The target, an Mth938-like domain-containing protein from Alphaproteobacteria: MRSVPEVSERFLPERALIDSYGNGGFRFAGMSHQGSLLILADGMHAWRPGRFADVGLADFATVLSAGKQPAFLLFGTGATMHLPSPHLMQAFAEAGTALEAMTTGAAVRTYNILLAEKRDVAAALLAVELAR

The starting binder, a 122-residue nanobody (VHH): QVQLVESGGGVVQAGGSLRLSCAASGSLRGVFKMAWYRQAPGNVRRLVAAIYVIIDETNYEDSVRGRFTISRDNAENTVSLQMNSLKPEDTAIYYCNVRRFSPSGNTLDTSWGQGTQVTVSS

Here is the predicted structure of the unmutated complex.
């Protein structure tokens, strides 16, 4: 049984393909990250919420910042698909960023394909225990 | 632009079945998602089922999983929703939805159909 390496803060100044996920984390670029993951144009970042119930509008502040919003964001809601609140949907509509909620597994696979196609993809991914 | 036309709605007894169909026309290059949503009276429009085209995977709202099946026919450019074991709670206007990447590939365009009423009587 190996201990999980400590992973902190911002991991890379650029986006990377996700090599695997599960056990409460993600692997990318030869690293392991425990916890949820936020991927923006400026790289791979730790993301605060651990479960869908903990997600609030403030957790998307860096996504919704003026002047640098992505055109769309993949939201991996965990092991099952959860619908974002009307409040969250309204905030994304007002910012002009399309929000696409899906399971974390679907979001990881979609993200990897879009990144490999050189698209400007952003993602907010809740960690899960079992890969699907 | 993508145009969407739903059909197949109607009135059915609880326990019955309906098949909704959505004909898509226009450019379908870059389609990301094909989906069905529904809106019950006094409620917001909610996702029922989706096909995420890029990864060739489907997803279902918990309340319909095992009863509804989403499918598509690439040759006919249609997406369908087979609805079995219908309940009064399934009563809603059902909307076809397509999201695709813009021609530049940098934004998502969203298209909706006009909706088709499904009424399940007890």
């Amino acid at each position: 049984m190996r201990s999980v390496p400590e992973v902190s803060e911002r991991f890379l100044p650029e986006r990377a393909l996700i090599d695997s996920y599960g056990n409460g984390g993600f692997r990318f670029a030869g690293m392991s990250h425990q916890g949820s993951l936020l991927i923006l144009a400026d790289g791979m970042h730790a993301w605060r919420p651990g479960r869908f119930a903990d997600v609030g509008l403030a957790d998307f502040a860096t996504v919704l910042s003026a002047g640098k919003q992505p055109a769309f964001l993949l939201f991996g809601t965990g092991a099952t698909m959860h619908l974002p609140s009307p409040h969250l949907m309204q905030a994304f509509a007002e910012a002009g960023t399309a929000l696409e909620a899906m399971t974390t597994g679907a979001a990881v696979r979609t993200y990897n394909i879009l990144l490999a196609e050189k698209r400007d993809v952003a993602a907010a991914l809740l960690a899960v225990e079992l890969a699907r | 632009q993508v145009q969407l036309v739903e059909s197949g709605g109607g009135v059915v007894q609880a326990g019955g079945s309906l098949r909704l169909s959505c004909a898509a026309s226009g450019s379908l290059r870059g389609v990301f998602k094909m989906a069905w949503y529904r809106q019950a009276p006094g409620n917001v429009r909610r996702l029922v089922a989706a096909i995420y085209v890029i990864i060739d995977e489907t997803n279902y709202e918990d309340s319909v999983r095992g009863r509804f099946t989403i499918s598509r026919d690439n040759a006919e450019n249609t997406v369908s929703l087979q609805m079995n074991s219908l309940k009064p709670e399934d009563t809603a206007i059902y909307y076809c939805n397509v999201r695709r990447f813009s021609p530049s590939g940098n934004t998502l365009d969203t298209s909706w159909g006009q909706g088709t009423q499904v009424t399940v009587s007890s």

The site combined hydrophobic target residues on strands (Phe72, Leu74, Met102), a helix (Ala106, Ile113, Leu114) and a loop (Met81, Leu83) with the charges of Glu100, Arg109 and Arg119. The nanobody met it with all three CDRs and part of its framework. All structures and binding effects here were computed, not measured. Numbering runs sequentially along each chain rather than following an antibody scheme. Every swap was made in the binder and judged against the current lead, meaning the best design up to that point.

Round 1 tried Phe32His + Tyr52Lys, and predicted binding was far weaker. In CDR1, Phe32 had rested against target Leu74, Glu100, Met102 and Thr110. In CDR2, Tyr52 had touched target Met102 and hydrogen-bonded to the Ala101 backbone. The variant could not be placed reliably on the target. Polar side chains probably suit this largely hydrophobic patch poorly, though the two effects could not be separated.

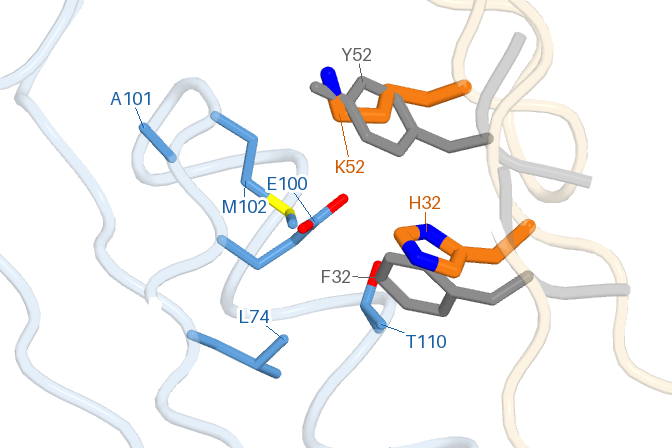
Phe32His + Tyr52Lys near target Leu74, Glu100 and Met102, with old side chains gray, new ones orange and target residues blue. Throughout, dashed lines are the polar contacts of just the one model drawn; the discussion ignores those that don't recur across predictions.

Round 2, Arg99Lys, outperformed the starting design in silico and became the current lead. The CDR3 arginine had formed a salt bridge with target Glu100 and a hydrogen bond to the backbone of target Leu99. Lysine gave up the hydrogen bond but kept the salt bridge and lay against the glutamate. Other contacts rearranged too, with binder Arg65 reaching target Thr80. The slimmer cation may simply fit better beside Glu100.

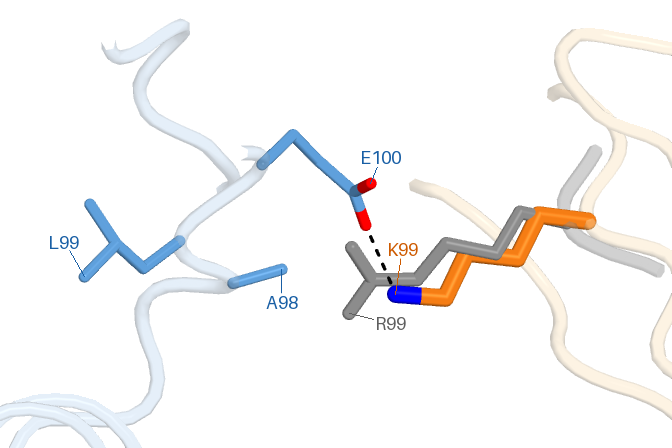
Arg99Lys with target Ala98, Leu99 and Glu100.

In round 3, Tyr52His was predicted to be severely damaging. Histidine still touched target Met102, but the hydrogen bond to the Ala101 backbone disappeared and the nanobody shifted. Its Glu57 and Phe101 found new contacts, while its Phe32 left target Leu74 and its Leu47 left target Met81 and Leu83. A smaller, more polar ring seems unable to keep the binder seated in the same way.

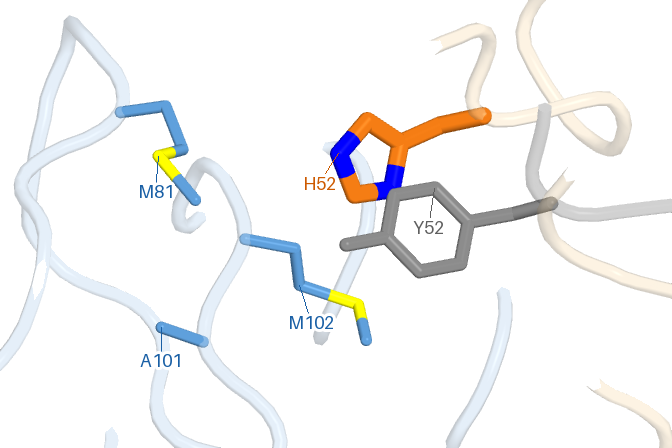
Tyr52His with target Met81, Ala101 and Met102.

Round 4 made Asp109Glu, which left predicted binding about the same and was not kept. Neither acid made lasting contact with the target from this CDR3 position, so an extra methylene presumably had little to act on. Binder Ile55 regained a contact with target Thr110, to no evident benefit.

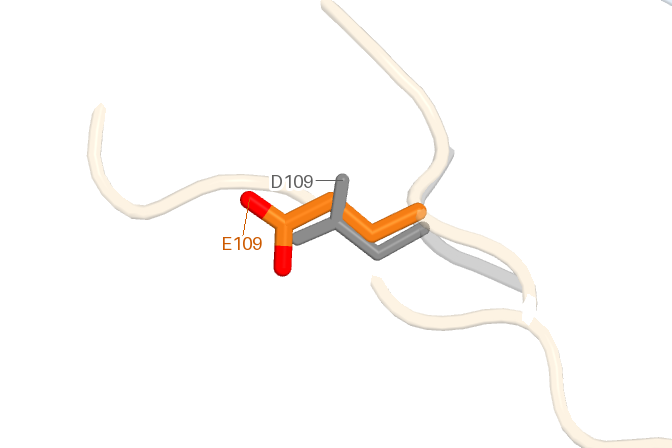
Asp109Glu, with no target residue near enough to draw.

With Glu57Lys in round 5, predicted binding was much weaker. Glu57 in CDR2 had lain along target Arg109 and formed a salt bridge with it. The lysine variant gave no dependable bound arrangement, most likely because reversing the charge turned an attraction into a repulsion.

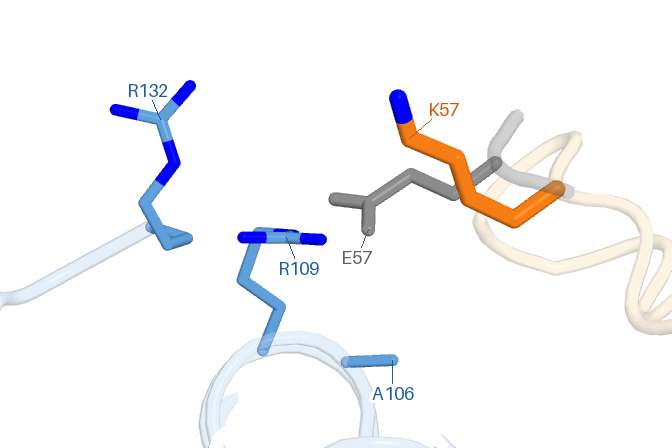
Glu57Lys with target Ala106, Arg109 and Arg132.

Round 6 combined Glu57Asp + Phe101Pro and underperformed badly in silico, leaving the binding mode uncertain. Aspartate keeps the charge but has less reach toward target Arg109. Proline removes the CDR3 ring that had leaned on target Phe72, Leu114 and Arg119, and it also constrains the backbone. Either swap could have been responsible.

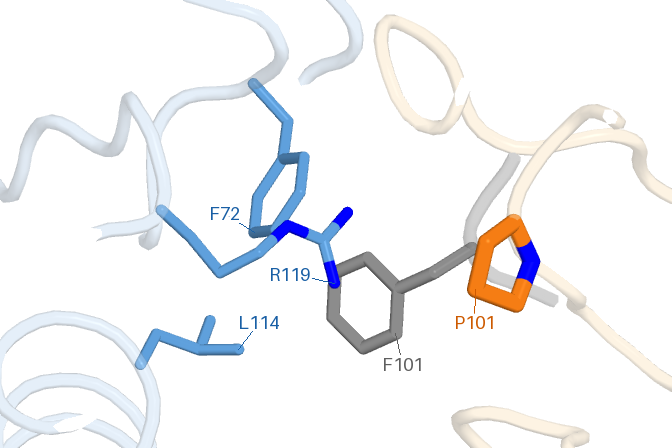
Phe101Pro with target Phe72, Leu114 and Arg119.

Round 7 combined Ile54Leu + Asn106Arg. Predicted binding was stronger, and both swaps entered the current lead. In CDR2, Ile54 had touched target Thr110, Ile113 and Leu114, whereas leucine retained only Leu114. In CDR3, Asn106 had grazed target Ala71, Phe72 and Asp120, and arginine merely brushed Ala71 and Phe72. These contacts do not explain the gain, and neither swap can be credited alone.

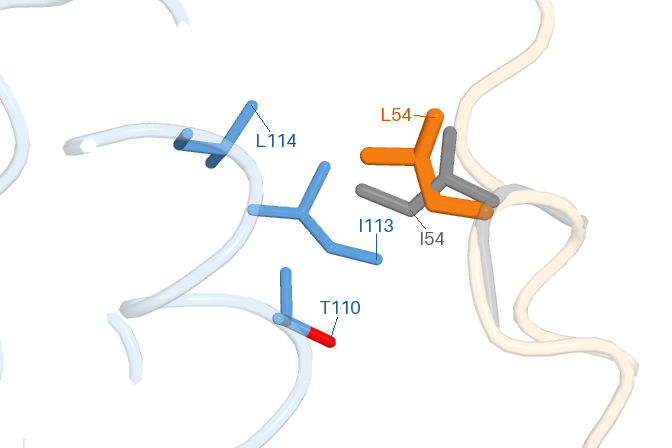
Ile54Leu with target Thr110, Ile113 and Leu114.

Leu108Phe, in round 8, was predicted to be tolerated but brought no gain, so leucine stayed. This CDR3 side chain remained against target Phe72 and traded target Glu100 for Ala98. Meanwhile binder Phe32 picked up target Thr110, and binder Thr107 lost target Ala71. The exchanges may have roughly cancelled.

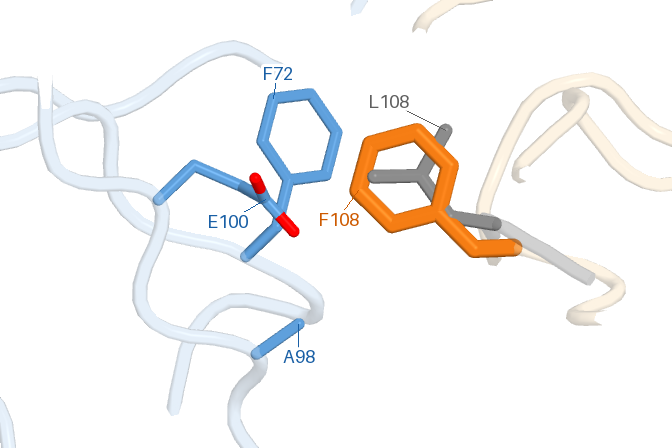
Leu108Phe with target Phe72, Ala98 and Glu100.

Round 9 tested Tyr52Phe, which was predicted to be advantageous and was carried forward. Removing the hydroxyl cost the hydrogen bond to the target's Ala101 backbone, while the ring stayed on Met102. A polar group must shed water to enter an interface, and this hydrogen bond may not have repaid that cost. Histidine had lost the same bond and fared far worse, which suggests that the hydrophobic ring was what mattered.

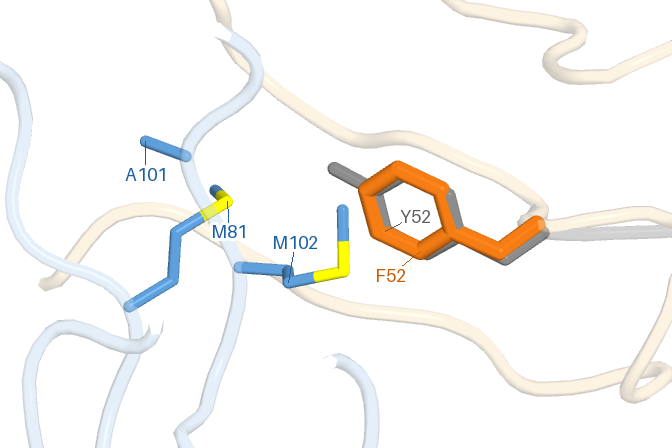
Tyr52Phe with target Met81, Ala101 and Met102.

Round 10, Asn59Gly, performed on a par with the current lead in silico and was not adopted. The CDR2 asparagine had contacted target Met81 and Met102 and hydrogen-bonded to the Thr103 backbone. Glycine only skimmed Met81. Binder Phe52 now reached that methionine, which may have offset the missing side chain.

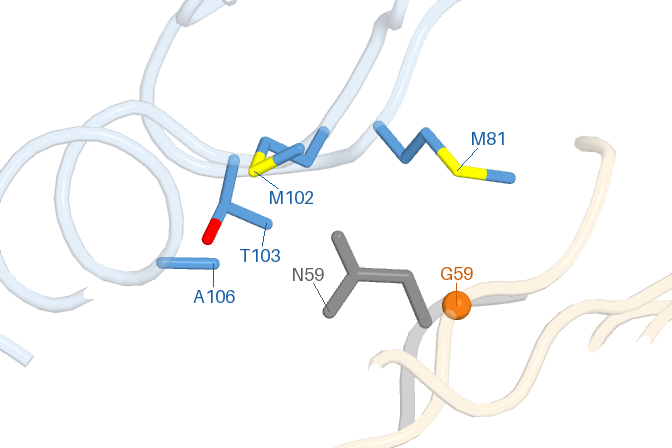
Asn59Gly with target Met81, Met102 and Thr103.

Round 11 tried Phe32His alone, and predicted binding was weaker. Phenylalanine had nestled against target Leu74 and Glu100. Histidine instead hydrogen-bonded to Glu100 and left Leu74, and binder Asn59 lost touch with target Met102. The new polar bond apparently did not make up for the lost nonpolar contact.

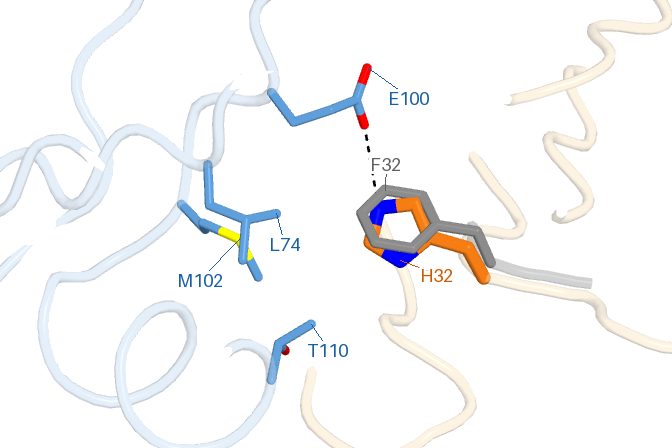
Phe32His with target Leu74, Glu100 and Met102.

In round 12, Phe52Trp + Ile55Met was predicted to be highly damaging. Phe52 had covered target Met102, and Ile55, also in CDR2, had sat against Ala106 and Arg109 on the target helix. No trustworthy complex emerged for the variant. Both replacements are hydrophobic, so the trouble was plausibly shape: a bulkier ring, a longer and more flexible chain, or both.

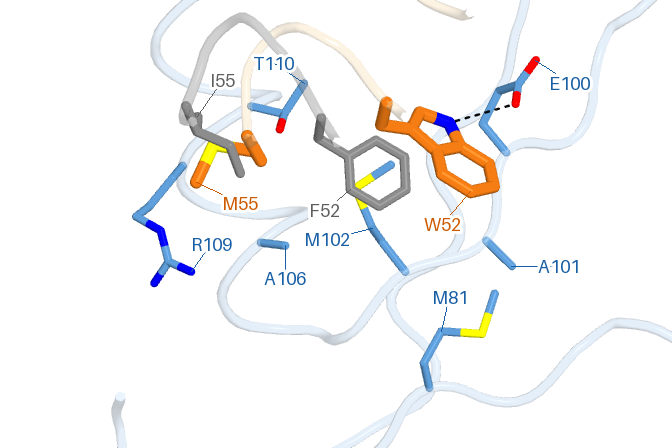
Phe52Trp + Ile55Met with target Met81, Met102, Ala106 and Arg109.

Round 13 brought Glu57Trp + Phe101Asp, with far weaker predicted binding and no well-defined placement on the target. Tryptophan cannot replace the salt bridge to target Arg109. Aspartate at binder position 101 would put a charge beside target Phe72 and Leu114, probably a poor trade even with Arg119 nearby. How the loss divided between the swaps is unknown.

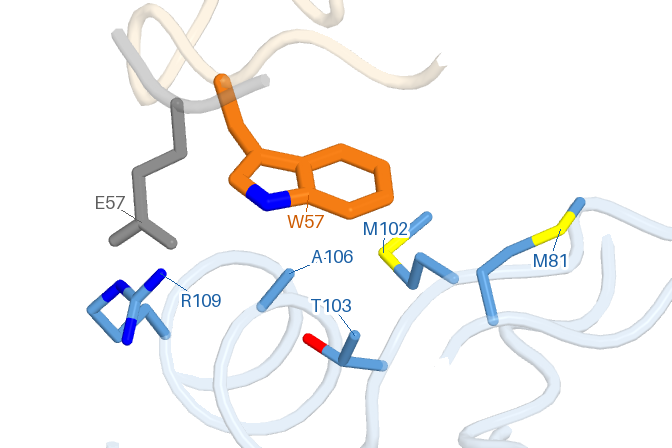
Glu57Trp with target Met81, Thr103, Ala106 and Arg109.

Ile55Thr, in round 14, underperformed by a wide margin in silico. Threonine stayed against target Arg109 but lost Ala106. Neighbouring CDR2 residues gained helix contacts, while farther away binder Val44, Glu61 and Thr107 parted from target Pro86, Leu83 and Ala71, respectively. Threonine shares isoleucine's branching, so its smaller size and polar hydroxyl are the likelier causes.

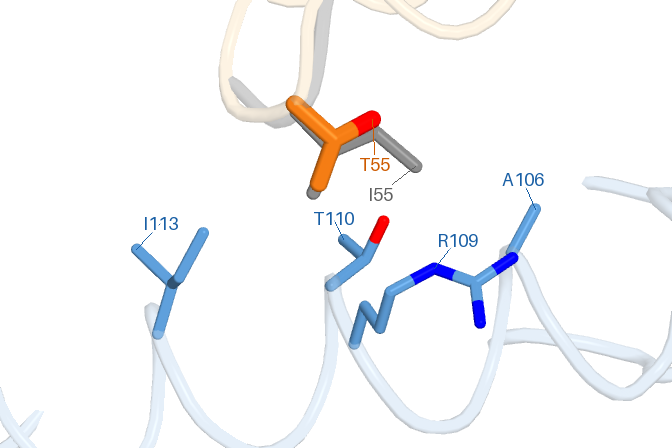
Ile55Thr with target Ala106, Arg109, Thr110 and Ile113.

Round 15 paired Phe32Met + Lys99His, and predicted binding became much weaker. Methionine touched target Glu100 but not Leu74. Histidine, mostly uncharged at neutral pH, offered Glu100 a hydrogen bond in place of lysine's salt bridge. Binder Asn59, Arg65 and Thr107 also lost contacts. Both the missing ring and the missing charge could have contributed.

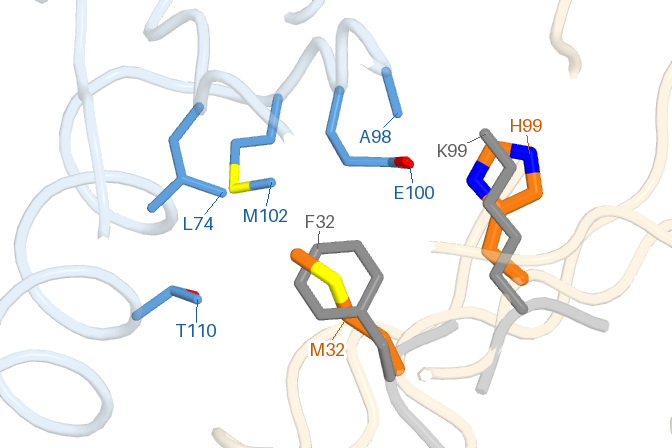
Phe32Met + Lys99His with target Leu74, Ala98 and Glu100.

In round 16, Leu108His was predicted to be damaging. Like phenylalanine earlier, histidine contacted target Phe72 and Ala98, and binder Thr107 lost target Ala71. Since phenylalanine was tolerated with those same changes, histidine's polarity is a reasonable suspect. Binder Arg106 also came near target Lys68, a possible repulsion, and new contacts from binder Phe32 and Lys99 to target Phe72 did not rescue the design.

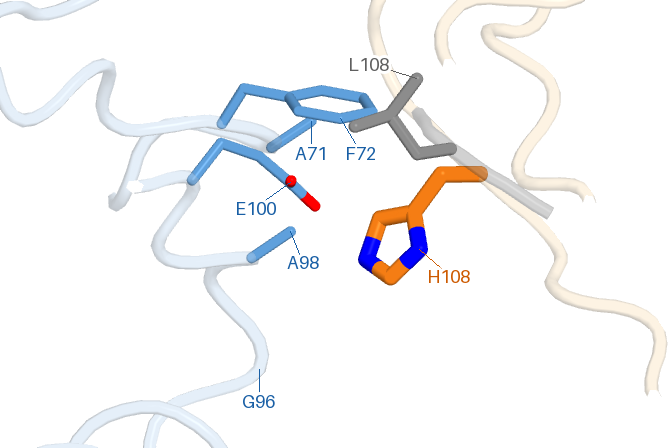
Leu108His with target Ala71, Phe72, Ala98 and Glu100.

Round 17 tested Ile55Phe, which greatly underperformed the current lead in silico. The ring kept target Arg109 and reached Ile113 but gave up Ala106. Binder Phe32 moved from target Leu74 to Thr110, and binder Val44 left target Pro86. Threonine had also lost Ala106, so this spot seems to need a close fit that hydrophobic bulk alone cannot supply.

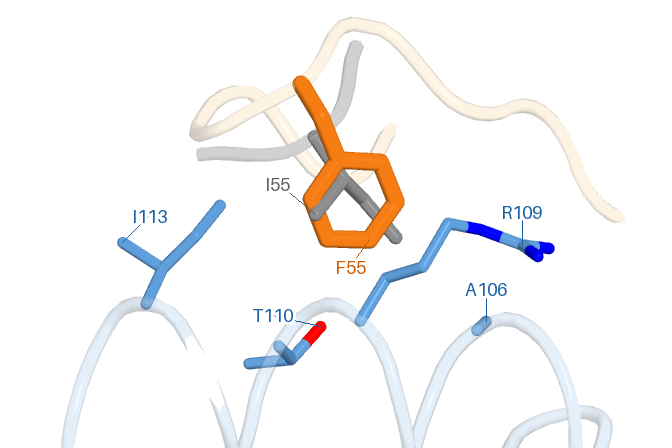
Ile55Phe with target Ala106, Arg109, Thr110 and Ile113.

Round 18 made Arg106Ile, leaving predicted binding essentially unchanged, and arginine was retained. Both side chains made only glancing contact with target Ala71 and Phe72. The positive charge therefore looks dispensable, although this does not establish which swap helped in round 7.

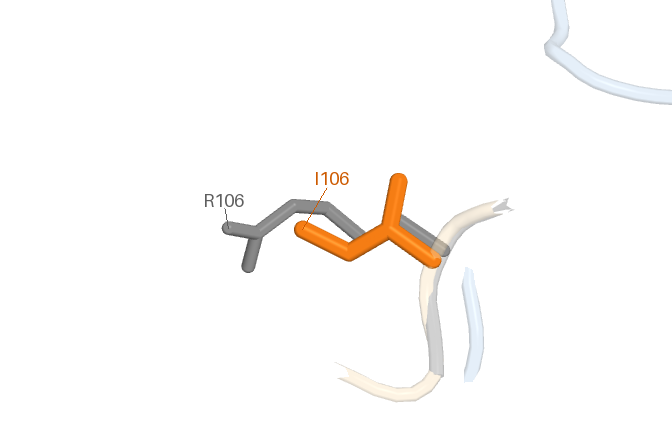
Arg106Ile, with no target residue near enough to draw.

The best design overall was the one from round 9, carrying Tyr52Phe + Ile54Leu + Arg99Lys + Asn106Arg. Its predicted binding was far stronger than that of the start, and its interface was modelled with confidence.

Its sequence: QVQLVESGGGVVQAGGSLRLSCAASGSLRGVFKMAWYRQAPGNVRRLVAAIFVLIDETNYEDSVRGRFTISRDNAENTVSLQMNSLKPEDTAIYYCNVKRFSPSGRTLDTSWGQGTQVTVSS

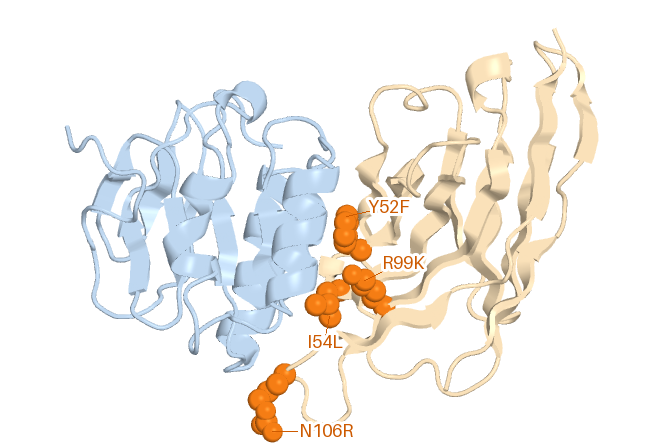
The whole final complex, with the target pale blue, the binder pale orange and side chains that differ from the start as orange spheres.

For this target, the predictions favor well-fitted hydrophobic side chains flanked by matching charges. On the hydrophobic side, that means binder Phe32 against target Leu74, binder Phe52 against target Met102, and binder Ile55 against target Ala106 and Arg109. Binder Phe101 spanned target Phe72, Leu114 and Arg119 and looks worth keeping, as does Leu54 beside target Leu114, though both positions were changed only in pairs. At binder position 108, either leucine or phenylalanine suited target Phe72.

For charge, they favor glutamate at binder position 57 opposite target Arg109, and lysine over arginine at 99 opposite target Glu100, which also paired with binder Lys33. Binder positions 59, 106 and 109 accepted the single swaps tried and appear to offer more freedom.

The predictions argue against histidine at binder positions 32, 52 and 108, a positive charge at 57, and either a small polar or a large aromatic residue at 55. They also give little reason to protect side-chain hydrogen bonds to the target backbone at 52, 59 or 99, since each could be lost with predicted binding equal or stronger. Hydrophobic fit and the salt bridges appear to deserve priority.